Target, a head-tail joining protein from Phyllobacteriaceae (possibly one domain of it): MAKSPLDAMKAQIAKGFKGKLRKGMIRRMVPGTGVDDFGDPVGMVPADFSFEGIRESFDASWAASAGIPSTDVGILVLLGSTAVEPKQGDTVQIEGMWHQVRRVLDIDPAGASMRLQAYEVSAP

Starting binder, a nanobody: EVQLQASGGGFVQPGGSLRLSCAASGAIFRLSIMGWFRQAPGKEREFVSAIVRGFDDDHYYADSVKGRFTISRDNSKNTVYLQMNSLRAEDTATYYCAWDDFLSSSSEFRYWGQGTQVTVSS

Structure prediction before any mutation:
Amino acid sequence: MAKSPLDAMKAQIAKGFKGKLRKGMIRRMVPGTGVDDFGDPVGMVPADFSFEGIRESFDASWAASAGIPSTDVGILVLLGSTAVEPKQGDTVQIEGMWHQVRRVLDIDPAGASMRLQAYEVSAP
Amino acid sequence: EVQLQASGGGFVQPGGSLRLSCAASGAIFRLSIMGWFRQAPGKEREFVSAIVRGFDDDHYYADSVKGRFTISRDNSKNTVYLQMNSLRAEDTATYYCAWDDFLSSSSEFRYWGQGTQVTVSS
Repeated sequence: MAKSPLDAMKAQIAKGFKGKLRKGMIRRMVPGTGVDDFGDPVGMVPADFSFEGIRESFDASWAASAGIPSTDVGILVLLGSTAVEPKQGDTVQIEGMWHQVRRVLDIDPAGASMRLQAYEVSAP
Repeated sequence: EVQLQASGGGFVQPGGSLRLSCAASGAIFRLSIMGWFRQAPGKEREFVSAIVRGFDDDHYYADSVKGRFTISRDNSKNTVYLQMNSLRAEDTATYYCAWDDFLSSSSEFRYWGQGTQVTVSS
């Protein structure tokens, strides 16, 4: 069976958008390998995971109705481009700026992408 | 979750014009693809037109409607329009509005509105 015209159109659109993707880094603090005298973990260390995505503004109508702080931005993450699913508590570097993930806004049911609400912070 | 409301269908004589509207709510990001599909009884749903939101305006049309239909959008209202001119009997169909992000791995649009009927007959 021939592929649908929709597949061809989406491939064309994706080609045009390829130059808009940026490389970034997800940083998550995880337990280190150190232990105390009782064998319990001590210390937290960063674990970094690369990703591709887009830093973008929110839809103005949605943001107004949801009460989104003006300092917040959206970050689109291609899940196939990274080893981890970003979450609240992670920091994310994209376009040269570090961001604190405030929350996950959306996860594509097909697993292709997810969208984050985040705000700029100093480098961790 | 994106919700879509399509409207503007009706009855028209050949050569006439109609303008369809599709209002989206619940879209979180500006980056998206919105489009129109149509389905006549006994036929498969077919692509009509699409527009990319969030970058430069990219417009796409099926060959059968190119030059007669124009897709546009109103960024302030999160609404797309399909201006249908020089309508023909073969344009008779239920027209569906759809929304998707361009990075989806799916071959289908993610969200669909209820159809609006367009009937072209003498």

The site combines a helical face of the target (Met9, Lys10, Ile13, Phe17), an aromatic patch (Phe58, Trp62) and a charged stretch (Asp106, Asp108, Arg115). Numbering is sequential along each chain and follows no antibody scheme. All structures and binding effects here are computed, not measured. Each variant is made from, and compared with, the best design so far, called the incumbent.

What does Leu31Lys/Asp101Tyr do to the starting design? It is expected to reduce affinity. Binder Leu31 in CDR1 originally rests on target Phe17, while Asp101 in CDR3 forms a salt bridge with target Arg115. The variant cannot be placed reliably, so neither substitution can be singled out.

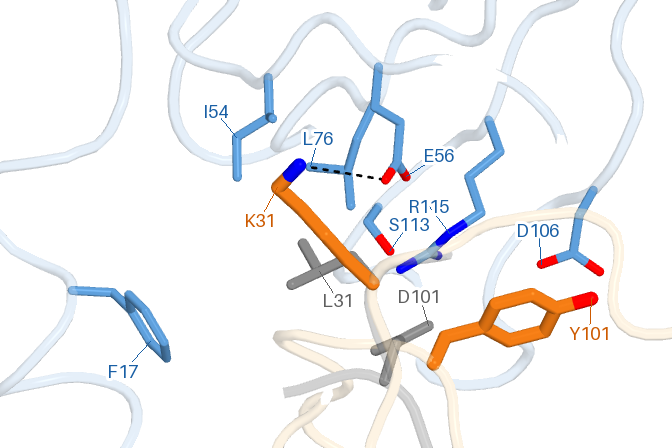
Leu31Lys/Asp101Tyr near target Phe17 and Arg115, with old side chains gray, new ones orange and target residues blue. In every panel, a dashed line is a polar contact in that particular model; only those that persist from model to model count as bonds in the text.

How does Ala50Tyr/Asp100Ile fare? It ranks lower. Binder Ala50 grazes target Met9, and binder Asp100 pairs with target Lys10. Tyrosine may crowd the first spot, and isoleucine cannot form a salt bridge, but the variant's placement is too uncertain to confirm either explanation.

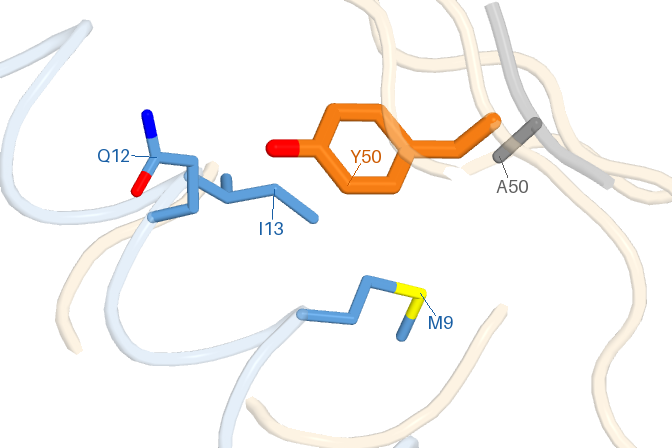
Ala50Tyr beside target Met9, Gln12 and Ile13.

What follows from Leu103Gly/Ser105Gly in CDR3? Predicted binding is improved, and this becomes the incumbent. Binder position 103 gives up packing against target Leu76 for light contact with Ala112 and Ser113, while binder Gly105 skims target Asp108, Ala110 and Ala112. The glycines may let the loop backbone settle closer to this surface.

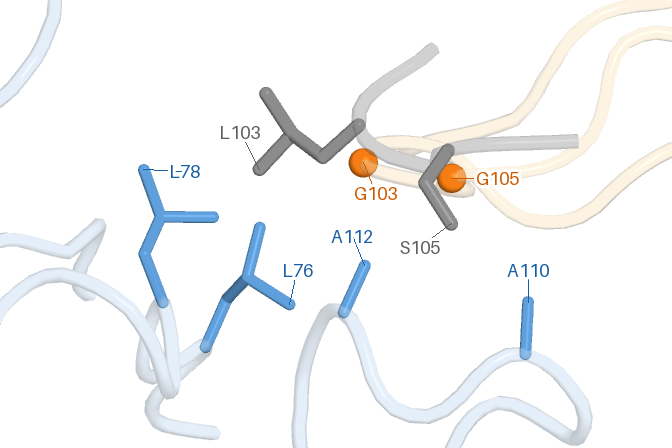
Leu103Gly/Ser105Gly near target Leu76, Ala110 and Ala112.

Does Ala27Leu/Arg30Asn/Leu31Ile change the picture? Predicted binding is essentially unchanged, so the incumbent stays. Binder Asn30 replaces arginine's packing against target Ser57 and Phe58 with hydrogen bonds. Binder Ile31 covers target Ile54 and Glu56 as leucine does, and position 27 remains peripheral, suggesting a roughly even exchange.

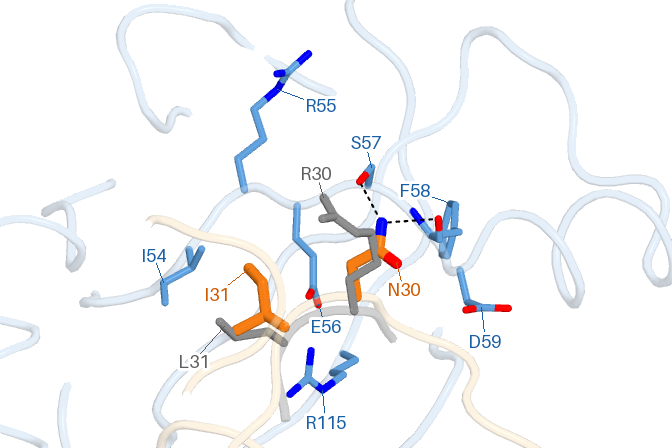
Arg30Asn/Leu31Ile beside target Ile54, Glu56, Ser57 and Phe58.

What about Phe29Leu? The variant is predicted to bind far worse. Binder Phe29 nestles among target Glu56, Phe58, Leu105 and Arg115, and no dependable complex emerges with leucine. Both residues are hydrophobic, so the ring's breadth and flatness probably matter.

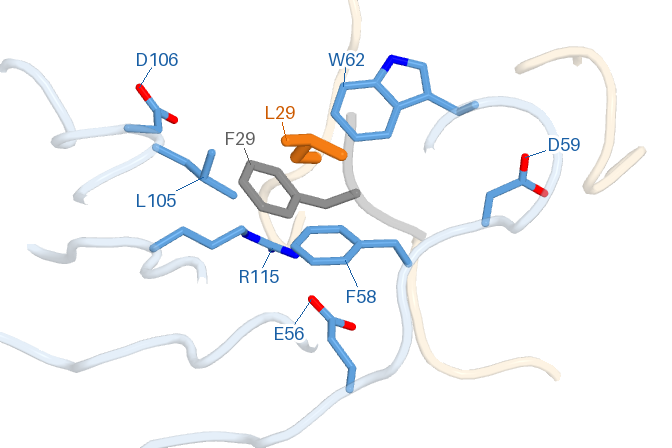
Phe29Leu among target Glu56, Phe58, Leu105 and Arg115.

Where does Asp101Gly rank? It ranks far lower, with no settled binding geometry. Binder Asp101 pairs with target Arg115, although it also lies near the negative target Asp106. Glycine removes the side chain and loosens the backbone, either of which could be responsible, so the result does not show that charge is required.

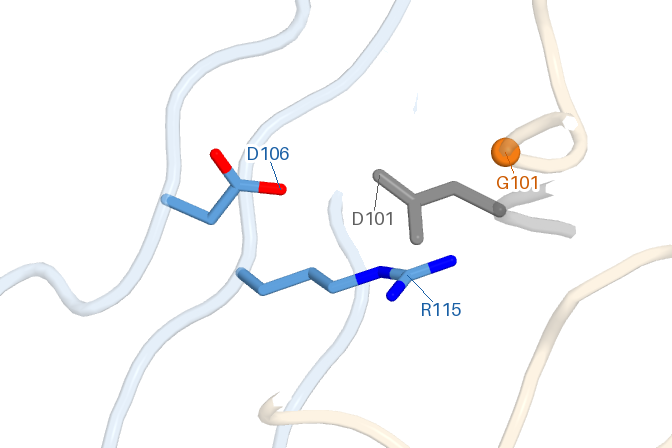
Asp101Gly near target Asp106 and Arg115.

What is the effect of Asp100Glu/Arg110Phe? Predicted binding is greatly reduced. Binder Asp100 and Arg110 form salt bridges with target Lys10 and Asp106, respectively. Glutamate lengthens one charged side chain and phenylalanine removes the other charge, which may disturb both pairs, though the variant yields no trustworthy structure.

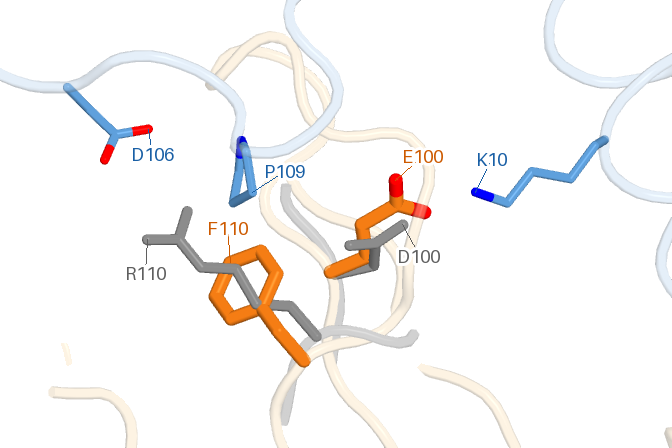
Asp100Glu/Arg110Phe laid onto the incumbent's pose, near target Lys10, Asp106 and Pro109.

How does Gly105Ser/Arg110Lys compare? It is predicted to bind worse. Binder Lys110 keeps arginine's contacts with target Asp106 and Pro109 and adds a salt bridge to Asp108, while binder Ser105 brushes only target Ala112. These contacts do not readily explain the decline, though losing glycine's flexibility may contribute.

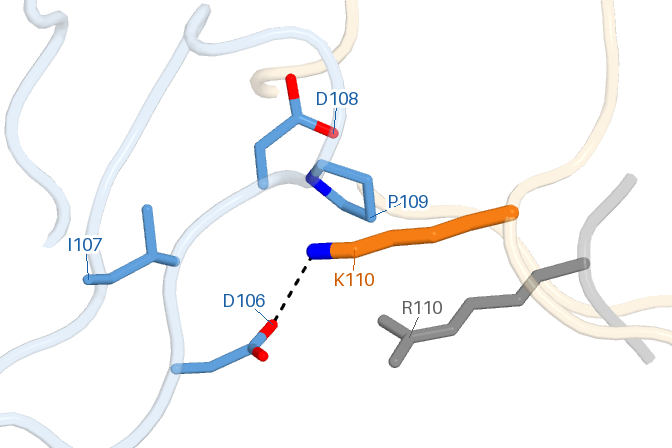
Arg110Lys beside target Asp106, Asp108 and Pro109.

What does Ala27Val do in CDR1? It is expected to enhance affinity and is carried forward. Like alanine, valine makes only glancing contact with target Asp59 and Trp62. Elsewhere, binder Ser104 gains a hydrogen bond to target Asp108, but binder Asp101 also approaches that like charge, so the cause is unclear.

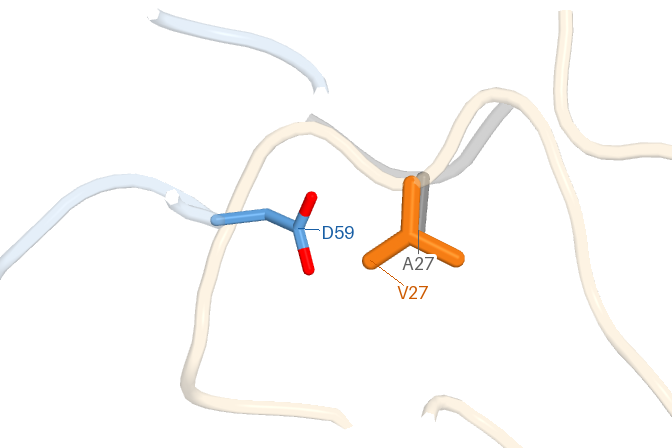
Ala27Val near target Asp59.

What happens with Phe102His/Ser106Trp/Phe109Met? Predicted binding is sharply reduced, and the nanobody shifts position. Binder residue 102 leaves target Ile13 and Phe17 to hydrogen bond with Asp106 and Ser113. Binder position 106 loses its backbone hydrogen bond to target Lys10, and 109 its packing against target Leu6, Met9 and Lys10. Together, the substitutions seem to detach this part of CDR3 from the helical face.

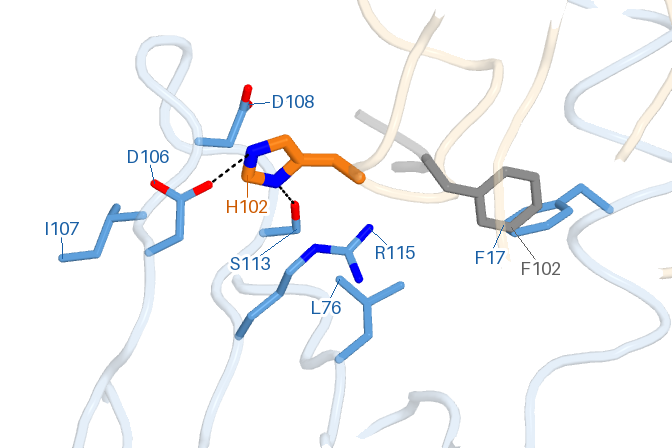
Phe102His with target Phe17, Asp106, Asp108 and Ser113.

How does Asp56Thr/Ser106His turn out? It ranks lower. Binder Thr56 in CDR2 loses aspartate's salt bridge to target Lys20, and binder His106 exchanges a backbone hydrogen bond to target Lys10 for light contacts. Losing polar links to both lysines is a plausible cause.

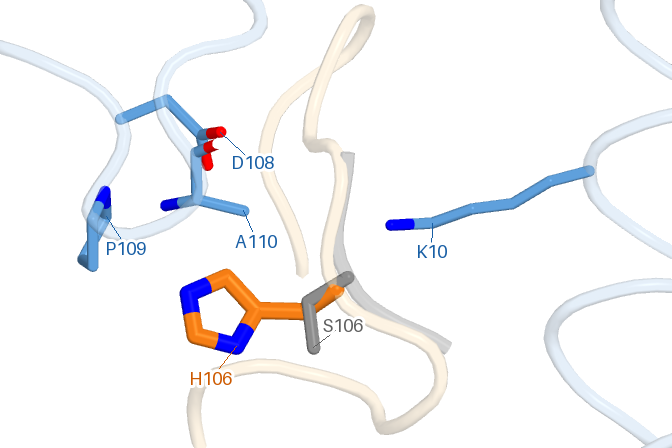
Ser106His near target Lys10, Asp108 and Pro109.

What comes of Phe29Leu/Asp101Gly/Ser104Gly? The combination is expected to reduce affinity greatly and gives no reliable complex. It removes the binder's ring beside target Phe58 and the serine that hydrogen bonds to target Asp108. Any relief of repulsion between binder Asp101 and the nearby target aspartates appears insufficient.

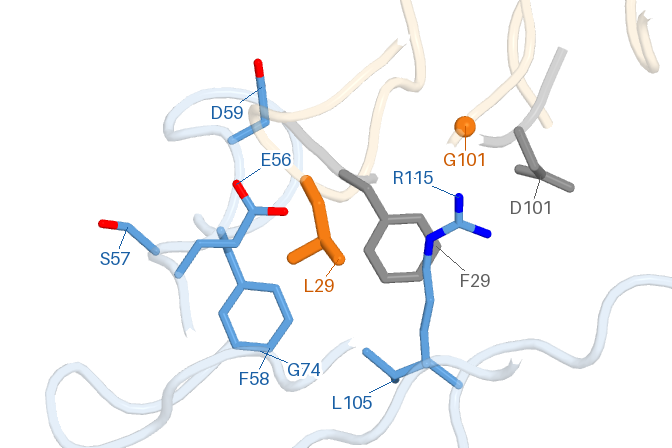
Phe29Leu/Asp101Gly near target Phe58, Leu105 and Arg115.

And what of Phe29Leu/Phe102Leu? This variant is predicted to bind worse. Binder Leu102 retains packing against target Ile13 and Phe17, whereas Leu29 loses target Glu56, Leu105 and Asp106 while picking up Gly74. Binder Asp100 also loses its salt bridge to target Lys10. Position 29 is the likelier cause, given its result alone.

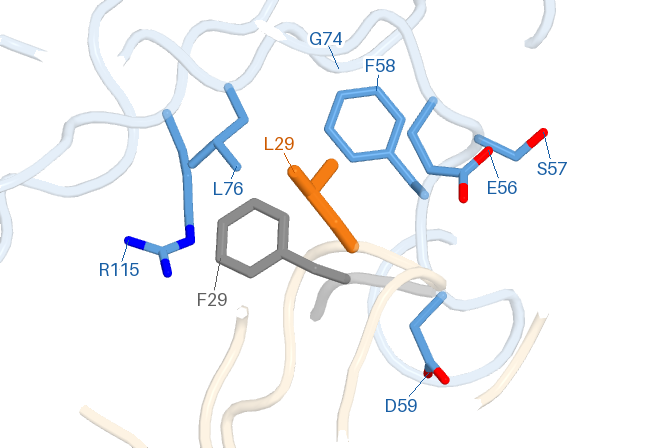
Phe29Leu beside target Phe58, Gly74 and Arg115.

How does Ile28Thr/Gly103Leu perform? Predicted binding is reduced. Binder Thr28 keeps isoleucine's contacts with target Asp59 and Trp62. Binder Leu103 regains target Leu76, but backbone hydrogen bonds from binder positions 103 and 105 to target Ser113 and Asp108 disappear. This fits a preference for a close backbone approach, although threonine may share the blame.

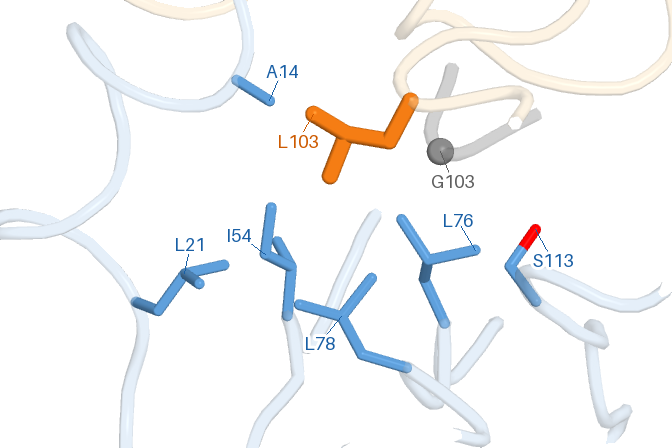
Gly103Leu near target Leu76, Leu78 and Ser113.

Where does Ile28Thr/Arg110Lys stand? It ranks lower than the incumbent. Binder Thr28 again preserves its contacts, while Lys110 here loses arginine's salt bridge to target Asp106 and only grazes Pro109. Lysine may hold that pairing less consistently, and threonine offers less hydrophobic surface, but their effects cannot be separated.

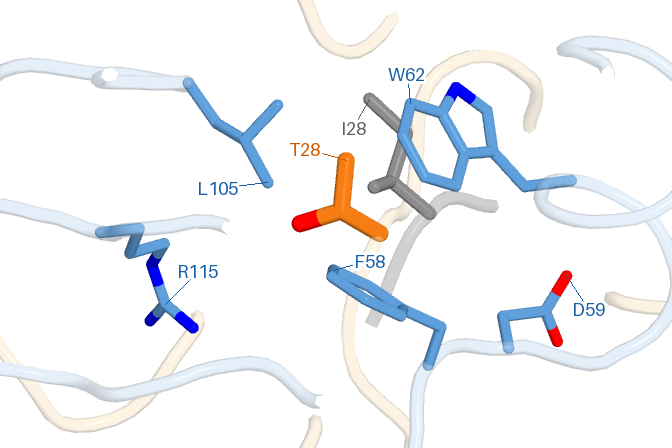
Ile28Thr beside target Phe58, Asp59 and Trp62.

What does Ile28Leu do? It is expected to reduce affinity. Either binder side chain lies against target Trp62, and the backbone hydrogen bond with target Asp59 persists, so local contacts offer no explanation. Farther away, binder Ser104 loses its hydrogen bond to target Asp108.

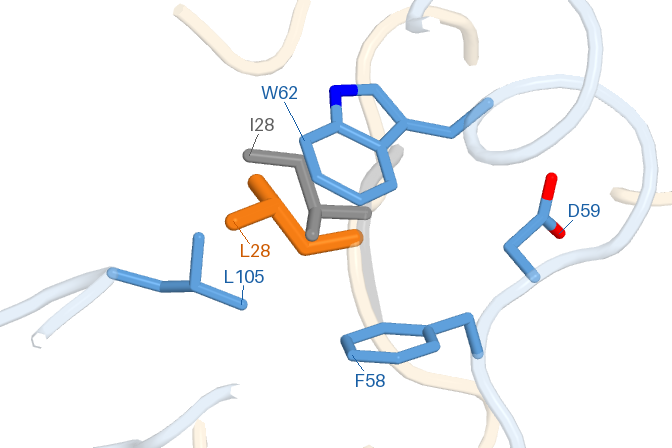
Ile28Leu near target Phe58, Asp59 and Trp62.

How does Ile28Leu/Phe55Leu/Asp101Leu fare? It is predicted to bind better and becomes the incumbent. Binder Leu28 trades target Trp62 for Phe58, Ala63 and Ile68. Binder Leu55 keeps target Lys20 and exchanges Ile54 for Ile13 and Gly16. Binder Leu101 lies against target Arg115, plausibly relieving repulsion from target Asp106 and Asp108 while supplying bulk that glycine lacks. Because Ile28Leu alone ranks lower, the gain seems to depend on one or both partners.

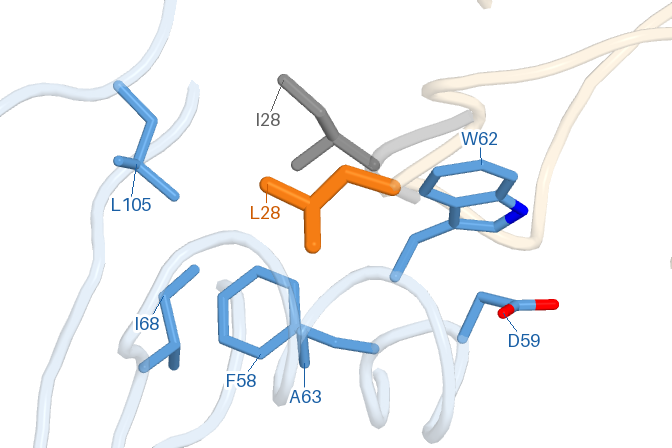
Ile28Leu among target Phe58, Trp62, Ala63 and Ile68.

What results from Val27Ala/Phe102Leu? Predicted binding is improved, and both substitutions are kept. Binder Ala27 stays peripheral, while Leu102 releases target Ile13 but retains Phe17 and a backbone hydrogen bond to Arg115. Binder Leu28 now reaches target Trp62, and the backbone of binder Leu31 bonds to target Arg115. These gains may outweigh some lost packing along the helical face.

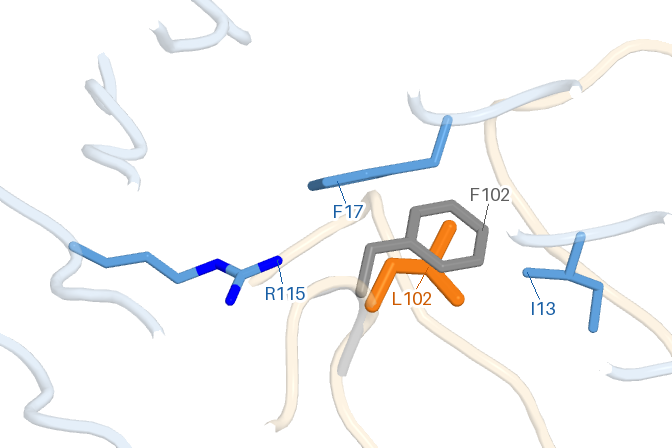
Phe102Leu with target Ile13, Phe17 and Arg115.

This variant is the best overall: EVQLQASGGGFVQPGGSLRLSCAASGALFRLSIMGWFRQAPGKEREFVSAIVRGLDDDHYYADSVKGRFTISRDNSKNTVYLQMNSLRAEDTATYYCAWDLLGSGSSEFRYWGQGTQVTVSS

It carries Ile28Leu/Phe55Leu/Asp101Leu/Phe102Leu/Leu103Gly/Ser105Gly, ranks far higher than the starting design and has a confidently modelled interface.

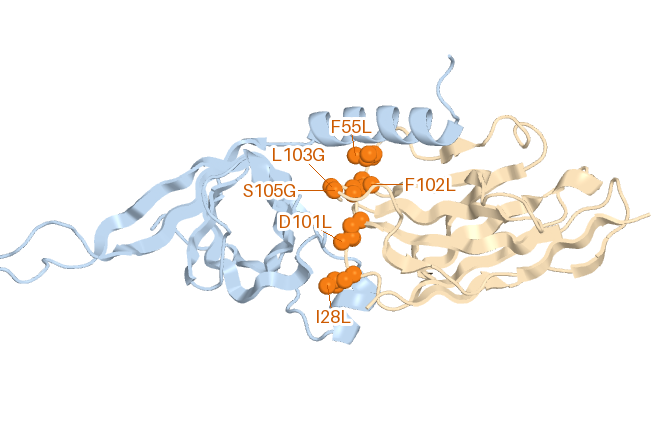
The final complex, with the target pale blue, the binder pale orange and side chains that differ from the start as orange spheres.

What does this target want from a binder? The predictions favor an aromatic binder Phe29 against target Phe58, Leu105 and Arg115, flanked by aliphatic residues at binder positions 28 and 31. In combination, they favor binder leucines at 55 and 102 against the helical face and at 101 against target Arg115. Glycines at binder positions 103 and 105 appear to suit backbone hydrogen bonding to target Ser113 and Asp108, while binder Arg110 supplies a positive partner for target Asp106. The clearest substitutions to avoid are Phe29Leu and Asp101Gly. Variants with threonine at binder position 28, a bulky ring at 106 or a replacement for Arg110 also rank lower, though those substitutions appear only alongside others.